# Mutating a minibinder against holo-[acyl-carrier-protein] synthase

The starting design is a 92-residue helical minibinder that lays its third helix against holo-[acyl-carrier-protein] synthase from Buchnera aphidicola subsp. Baizongia pistaciae. All structures and effects on binding described here come from prediction, not laboratory measurement.

Target: MSILGVGIDILSILRIKRIIKNKLGTKFSQKILSNYELNILPNCKQNYTKFLANRFSVKEAASKALGTGIRNGLKFSDLELHHDKNGKPYLKFLKQAKKMLQAMNTKSTHVSLSDEKLYVCAIVIFED

Starting design: HEMTEEEAAEAKAKAEAMEAKLLKTIISIAEGQPGFEEDEDAKELVDMLKAGKLTSSDLQLTVMELMGELELSEEKEKEVTDALDAFLAVRQ

Structure prediction before any mutation:
């Protein structure tokens, strides 16, 4: 058993707030969220901001763990953040993202998120 | 569509040239805005773009953040978003 990749990201929530202020929030959301995530998007502006920040940060961490970023056909909309019954975060990988995990012979993935008023931090680890 | 090694290298060079042109367009629009020189946050965001070390996702975030900071006209906003969309499409 070995670690195949590790990714970490820290994101200022202010950066997401700036995007929402300029009326580009919908376009940004459509670029980074899966269809499932778009369907559960909060209506409240404060919850909406943290929703986007958490999902951007965890997907950035995942792309770093894969070692590719969004080049080579990886899209943030192909990653989905879910929570189990206990509230524990996990990622689902769709389309190209799924193929990349399979090519790495990934057998388990680990996700952790933490946020404060101003920042979100995410870590993603892939194991065989 | 399997590409030869030579075709891949040529496509990469063309993509990099197009990326540079699109990024320069975005920077030029931002630097041309009234009040840009007095806006330290906007200048910092432009400096990040010029450094050329951002991932595609960080670049998208930075460009959209810059647009929010500068409050562009609808015409300039469309110009920047079209350039950003083209940039991201070339990188794929």
């Amino acid at each position: 058993m070995s670690i195949l990749g590790v990714g970490i990201d820290i994101l200022s929530i202010l950066r997401i707030k700036r995007i929402i202020k300029n009326k580009l929030g919908t376009k940004f959301s459509q670029k980074i969220l899966s269809n499932y995530e778009l369907n559960i998007l909060p209506n409240c502006k404060q919850n909406y901001t943290k929703f986007l920040a958490n999902r951007f940060s965890v997907k950035e961490a995942a792309s770093k763990a894969l070692g590719t970023g969004i080049r080579n056909g990886l899209k943030f909309s192909d990653l989905e953040l879910h929570h189990d019954k206990n509230g524990k975060p996990y990622l689902k990988f769709l389309k190209q993202a799924k193929k990349m995990l399979q090519a790495m012979n990934t057998k388990s993935t680990h996700v952790s998120l933490s946020d404060e008023k101003l920042y979100v931090c995410a870590i993603v680890i892939f194991e065989d | 569509h399997e590409m030869t090694e030579e075709e891949a290298a040529e496509a990469k060079a063309k993509a990099e040239a197009m990326e540079a042109k699109l990024l320069k367009t975005i920077i030029s629009i931002a630097e041309g805005q009234p009040g840009f020189e007095e806006d330290e946050d906007a200048k910092e965001l432009v400096d990040m773009l010029k450094a050329g070390k951002l991932t595609s996702s960080d670049l998208q975030l930075t460009v959209m953040e810059l647009m929010g900071e500068l409050e562009l006209s609808e015409e300039k906003e469309k110009e920047v978003t079209d350039a950003l969309d083209a940039f991201l499409a070339v990188r794929q």

On that helix, binder Leu61 and Met64 cover a hydrophobic patch formed by target Ile19, Phe28 and Phe56. Beside it, binder Glu65 forms salt bridges with target Arg15 and Arg18. Each step mutates the incumbent, the best design so far, and is judged against it.

## Step 1: Leu61Tyr

Problem: How does Leu61Tyr, in helix 3, fare?

Solution: The predicted effect is negative. Leucine rests against target Arg15, Ile19, Phe28 and Phe56, whereas the tyrosine variant cannot be placed reliably. Its ring may be too bulky here.

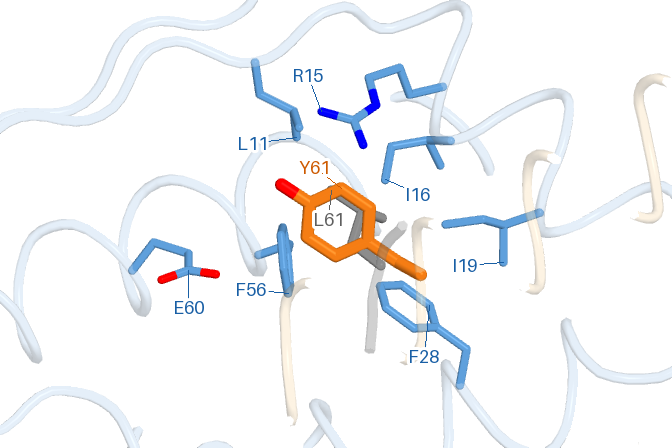
Leu61Tyr, with the old side chain gray, the new one orange, and target residues including Ile19, Phe28 and Phe56 blue. The close-ups each come from a single predicted structure, whose polar contacts are dashed; the text counts only contacts that most of the models share.

## Step 2: Glu19Gln

Problem: Does removing a helix 1 charge with Glu19Gln matter?

Solution: The predicted effect is neutral, so the incumbent stays. A salt bridge to target Arg71 disappears, suggesting that it contributes little.

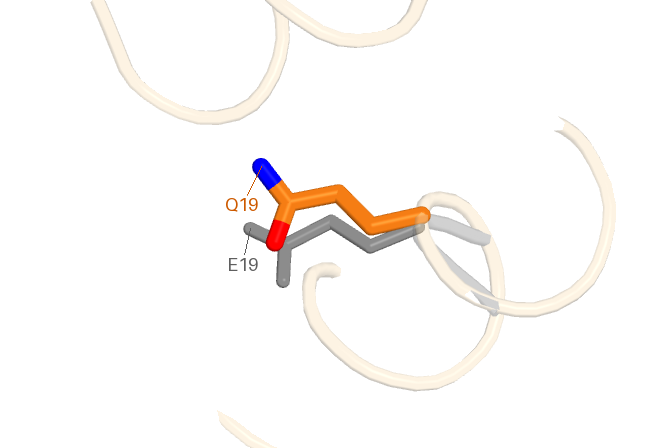
Glu19Gln, with the old binder overlaid on the new pose.

## Step 3: Gly68His, Glu69Trp, Gln92Asp

Problem: What follows from Gly68His and Glu69Trp in helix 3, with Gln92Asp at the C-terminus?

Solution: Together they have a negative predicted effect. Tryptophan cannot keep glutamate's salt bridge to target Arg18, but without a dependable pose the cause remains open.

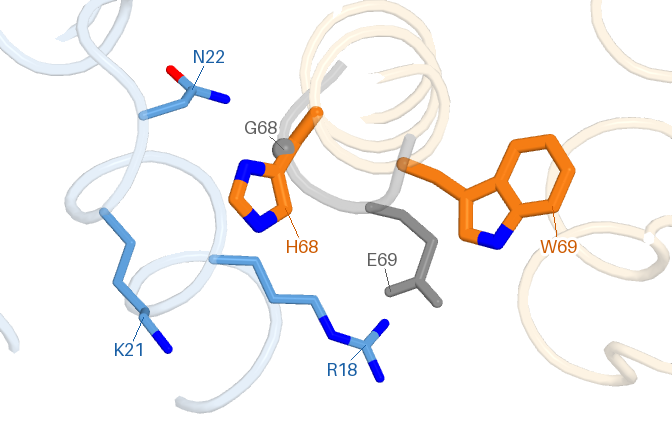
Gly68His and Glu69Trp beside target Arg18, Lys21 and Asn22.

## Step 4: Asp58Tyr

Problem: What does Asp58Tyr do in helix 3?

Solution: The predicted effect is strongly positive, and this variant becomes the incumbent. Aspartate holds a negative charge near target Glu60. Tyrosine instead lies against target Asp9, Leu11, Arg15, Phe56 and Glu60, hydrogen bonding to Asp9 and the Ile10 backbone. It probably both relieves repulsion and fills space.

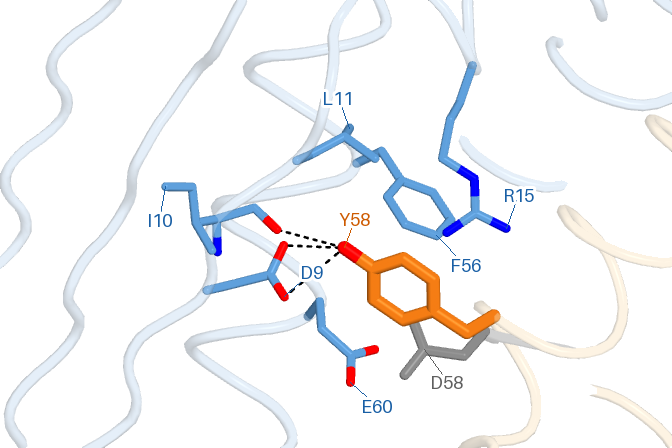
Asp58Tyr among target Asp9, Ile10, Leu11 and Glu60.

## Step 5: Leu61Tyr, Glu74Asp, Glu77Asp

Problem: What if Leu61Tyr accompanies Glu74Asp and Glu77Asp in helix 4?

Solution: A strongly negative effect is predicted. Tyr61 reaches target Leu11 and Ile16 but leaves Phe28, while binder Tyr58 loses contact with target Arg15. The shorter Asp77 gives up a salt bridge to target Lys23. Either site could be responsible; position 74 has no lasting contact.

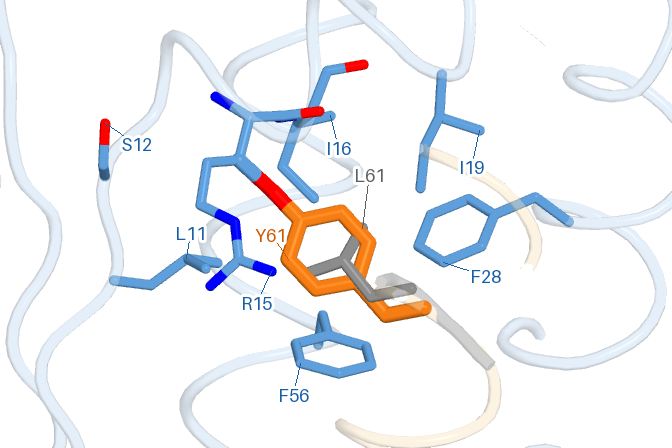
Leu61Tyr with target Leu11, Ile16 and Phe28.

## Step 6: Glu16Asp, Leu61Pro, Arg91Glu

Problem: How do Glu16Asp in helix 1, Leu61Pro and Arg91Glu in the tail combine?

Solution: Their predicted effect is strongly negative, with no convincing placement. Of the replaced residues, only Leu61 engages the target substantially, and proline there probably distorts helix 3.

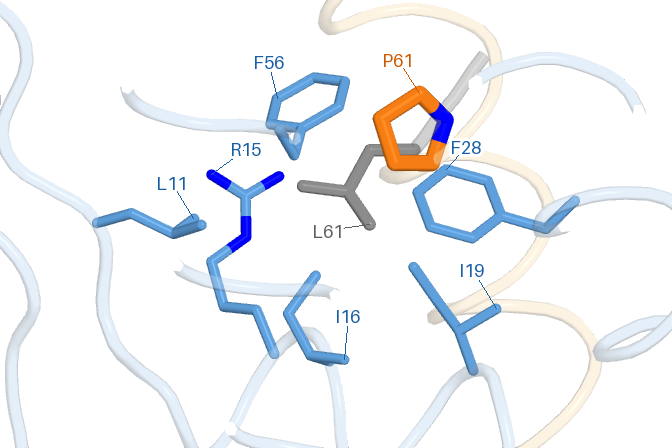
Leu61Pro near target Ile19, Phe28 and Phe56.

## Step 7: Glu19Leu, Thr62Lys, Gln92Tyr

Problem: What comes of Glu19Leu and Gln92Tyr alongside Thr62Lys in helix 3?

Solution: The prediction is strongly negative and the pose uncertain. Thr62 hydrogen bonds to target Arg15, which lysine might repel. Gln92's contact with target Lys75 may also be disturbed.

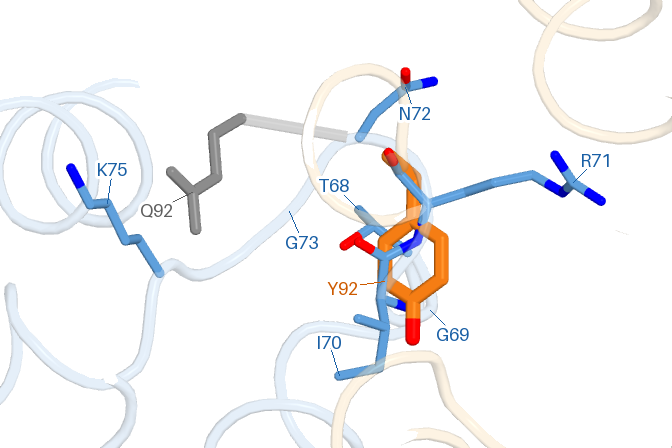
Gln92Tyr overlaid on the incumbent's pose, near target Asn72 and Lys75.

## Step 8: Thr55Ser, Tyr58Asp, Glu65Ser

Problem: What happens with Thr55Ser in a loop, plus Tyr58Asp and Glu65Ser in helix 3?

Solution: The predicted effect is strongly negative. No reliable complex emerges once the Tyr58 ring and Glu65's bridges to target Arg15 and Arg18 are gone. These losses plausibly matter more than trimming Thr55, which hydrogen bonds to target Glu60.

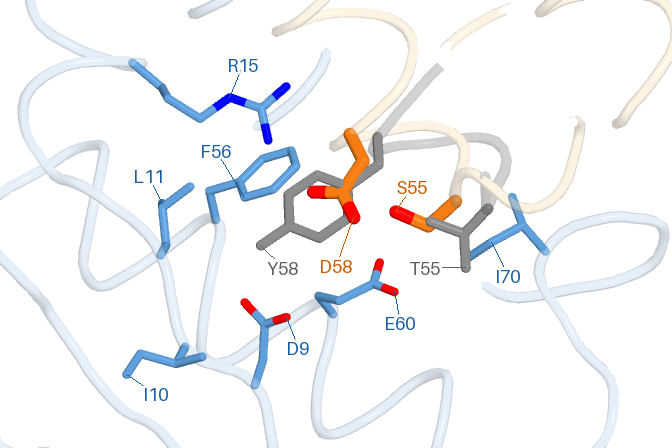
Tyr58Asp and Thr55Ser overlaid on the incumbent's pose, near target Asp9 and Glu60.

## Step 9: Ser57Val, Tyr58Lys, Glu65Tyr

Problem: How does helix 3 respond to Ser57Val, Tyr58Lys and Glu65Tyr?

Solution: Here the predicted effect is strongly negative, and the placement is unresolved. The binder gives up a hydroxyl bonded to target Glu60, the ring at 58 and the acid at 65. Lysine's opposite charge to Glu60 apparently cannot compensate.

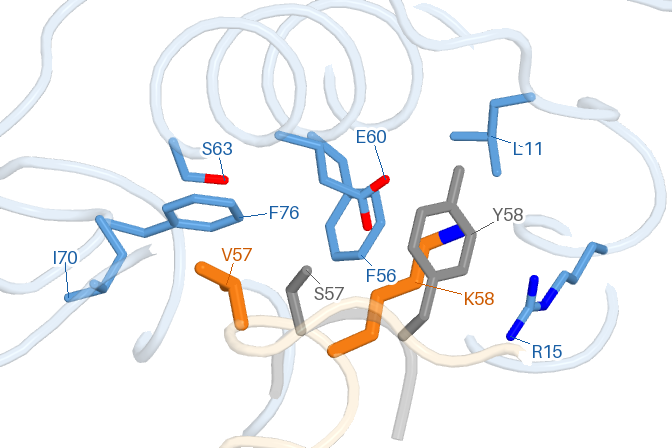
Tyr58Lys and Ser57Val with target Phe56, Glu60 and Phe76.

## Step 10: Lys12Tyr, Leu61Lys, Arg91Lys

Problem: What results from Lys12Tyr in helix 1, with Leu61Lys and Arg91Lys?

Solution: This set is predicted to be strongly negative and yields no trustworthy pose. Positions 12 and 91 have little or no target contact, so the likeliest cause is Lys61 bringing charge into the hydrophobic patch.

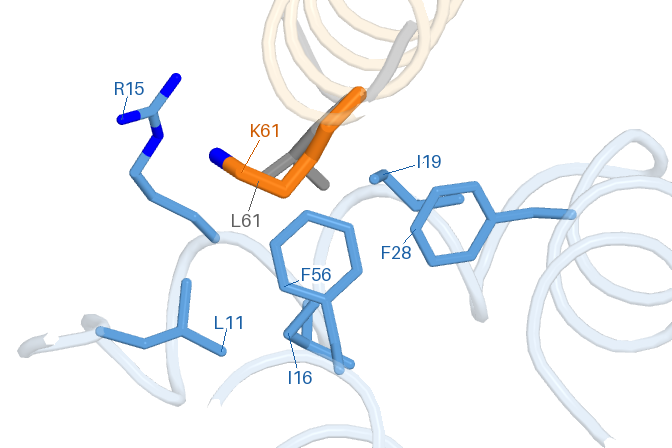
Leu61Lys beside target Arg15, Phe28 and Phe56.

## Step 11: Thr62Trp, Glu65Gln, Glu77Tyr

Problem: How do Thr62Trp, Glu65Gln and Glu77Tyr fare in helices 3 and 4?

Solution: The predicted effect is negative. All three still touch the target, but salt bridges to its Arg15, Arg18 and Lys23 vanish. Trp62 leans on target Arg15 without threonine's hydrogen bond, although Gln65 supplies one. Neutral contacts seem a poor substitute for charge pairing here.

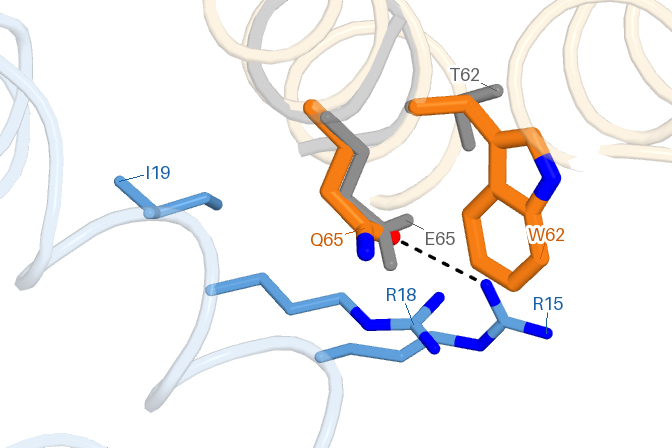
Glu65Gln and Thr62Trp with target Arg15, Arg18 and Ile19.

## Step 12: Met64Tyr

Problem: What does Met64Tyr change in helix 3?

Solution: Its predicted effect is strongly positive, making a new incumbent. Tyrosine keeps methionine's contacts with target Ile19, Leu24 and Phe28 and adds Lys27, though a backbone hydrogen bond to Asn22 goes. Target Lys27 also trades a salt bridge with binder Asp85 for a hydrogen bond with binder Thr81. The broad ring probably covers this surface better.

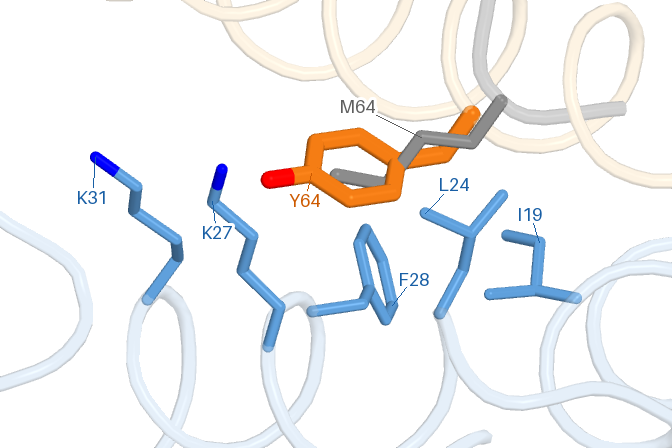
Met64Tyr among target Ile19, Leu24, Lys27 and Phe28.

## Step 13: Leu61Asp, Gly68Asn, Arg91Ser

Problem: Where do Leu61Asp, Gly68Asn and Arg91Ser lead?

Solution: They give a strongly negative predicted effect and no credible pose. Burying aspartate against target Phe28 and Phe56 is probably costly, though Gly68's backbone hydrogen bond to target Asn22 may suffer too.

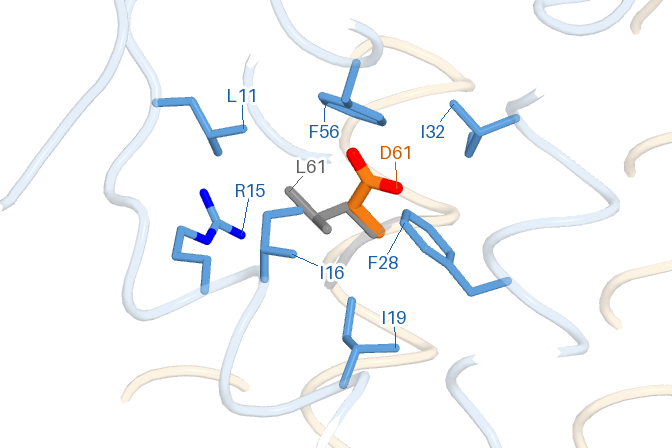
Leu61Asp overlaid on the incumbent's pose, near target Phe28 and Phe56.

## Step 14: Ala13Glu, Ser57Ala, Glu65Ala

Problem: What about Ala13Glu in helix 1, with Ser57Ala and Glu65Ala?

Solution: A negative effect is predicted. Ala57 still meets target Phe56 and Phe76 but cannot hydrogen bond to Glu60. Ala65 forfeits the bridges to target Arg15 and Arg18, plausibly the greater loss. Position 13 makes no stable contact either way.

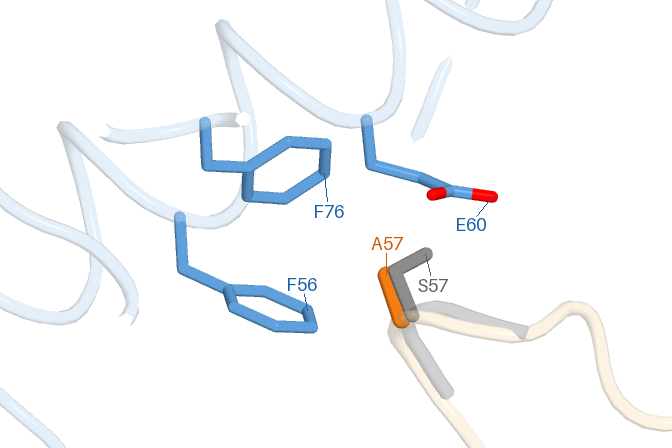
Ser57Ala with target Phe56, Glu60 and Phe76.

## Step 15: Asp41Gln

Problem: Does Asp41Gln in helix 2 make a difference?

Solution: The predicted effect is negligible, and aspartate stays. Glutamine only grazes target Arg18, losing a salt bridge, perhaps cheaply because binder Glu65 also pairs with that arginine.

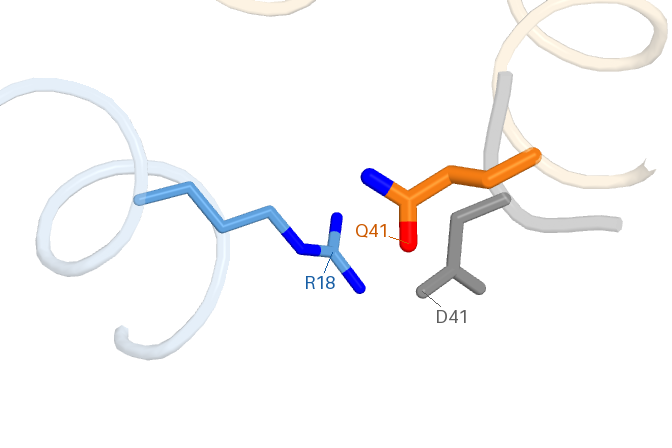
Asp41Gln beside target Arg18.

## Step 16: Gln92Asn

Problem: What does shortening the C-terminal side chain with Gln92Asn do?

Solution: The effect is predicted to be neutral, leaving the incumbent in place. Both amides merely brush the surface around target Gly73.

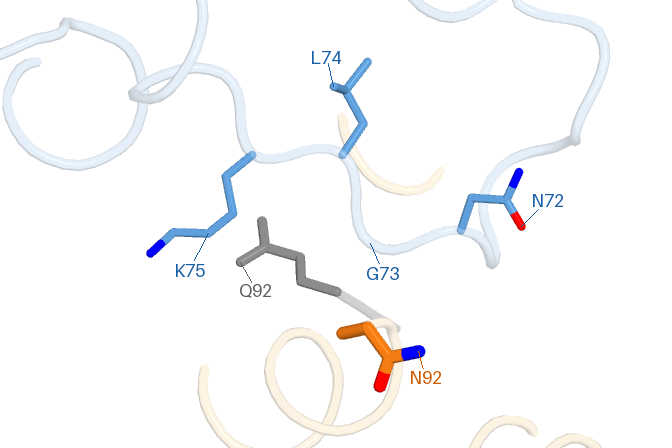
Gln92Asn near target Asn72, Gly73 and Lys75.

## Step 17: Ser57Gly, Gly68Ala, Arg91Pro

Problem: How do Ser57Gly and Gly68Ala in helix 3 combine with Arg91Pro in the tail?

Solution: The predicted effect is positive, and all three enter the incumbent. Gly57 loses serine's hydrogen bond to target Glu60 and most of its packing. Ala68, however, adds packing against target Asn22 while keeping the backbone bond. Binder Glu69 gains a bridge to target Arg18, and binder Gln92 a backbone hydrogen bond to target Asn72. Alanine may steady the helix and proline the tail, but their contributions cannot be separated.

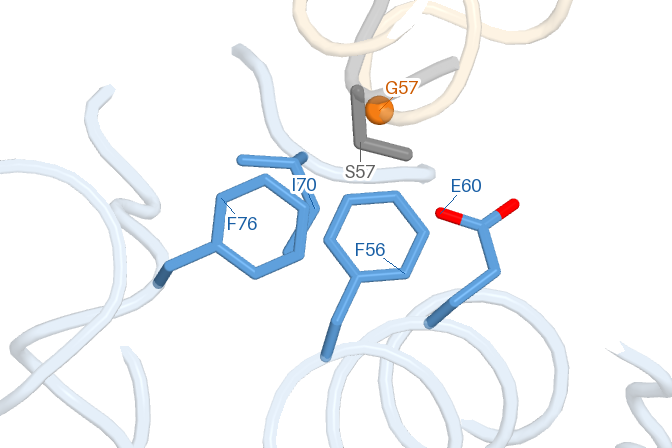
Ser57Gly with target Phe56, Glu60, Ile70 and Phe76.

## Step 18: Gln60Phe

Problem: What does Gln60Phe bring to helix 3?

Solution: Its predicted effect is neutral, so glutamine remains. The ring retains contact with target Lys31 and Phe76 and adds Phe28 and Ile32. Losses elsewhere may offset this, including binder Ser56's hydrogen bond to the target Ile70 backbone and binder Glu69's bridge to target Arg18.

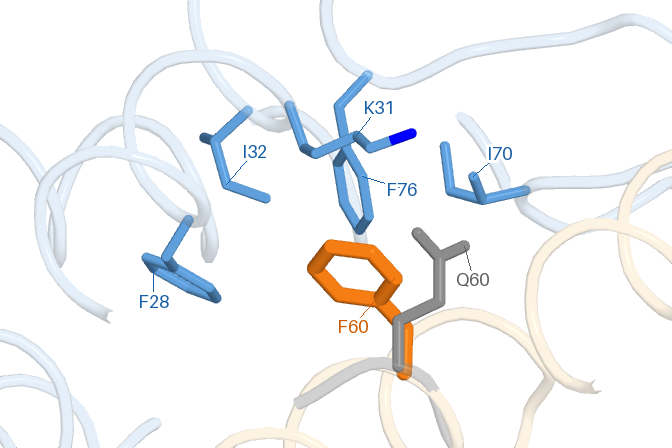
Gln60Phe among target Phe28, Lys31, Ile32 and Phe76.

## Step 19: Tyr64Glu

Problem: How does Tyr64Glu fare in helix 3?

Solution: The predicted effect is strongly negative. Glutamate forms a salt bridge with target Lys31 but leaves Leu24, and the binder's bridges to target Arg18 and Lys23 disappear. This largely hydrophobic site appears to prefer a ring to a charge.

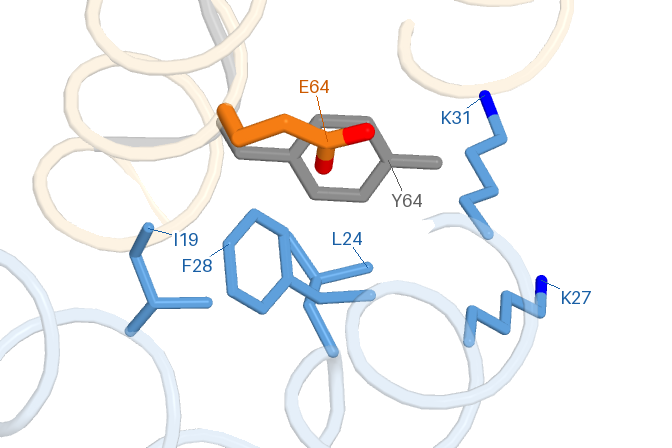
Tyr64Glu with target Leu24, Phe28 and Lys31.

## What this target wants from a binder

The best design carries Ser57Gly, Asp58Tyr, Met64Tyr, Gly68Ala and Arg91Pro. Their combined predicted effect relative to the start is strongly positive, and the interface is modelled with confidence.

Final design: HEMTEEEAAEAKAKAEAMEAKLLKTIISIAEGQPGFEEDEDAKELVDMLKAGKLTSGYLQLTVYELMAELELSEEKEKEVTDALDAFLAVPQ

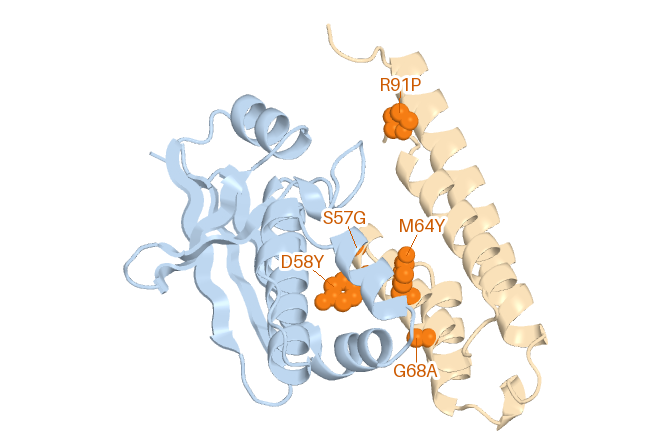
The final complex, with the target pale blue, the binder pale orange and side chains that differ from the start as orange spheres.

The predictions favor an interface carried by binder positions 58, 61, 64 and 65 on helix 3. Tyrosine suits 58, where it combines packing with hydrogen bonds to the target strand at Asp9 and Ile10. It also suits 64, over target Ile19, Leu24 and Phe28. Between them, position 61 favors leucine: tyrosine alone does worse, as do combinations containing proline, lysine or aspartate.

Around this core, the predictions favor acids facing the target's basic residues, particularly binder Glu65 and possibly Glu77, and a small hydrogen-bonding residue such as Thr62. Evidence for these comes only from combined mutations. Binder positions 19, 41, 60 and 92 tolerate the single substitutions tried.

For predicted binding, avoid charge at 58, 61 or 64, a bulky ring or proline at 61, and removal of the acid at 65.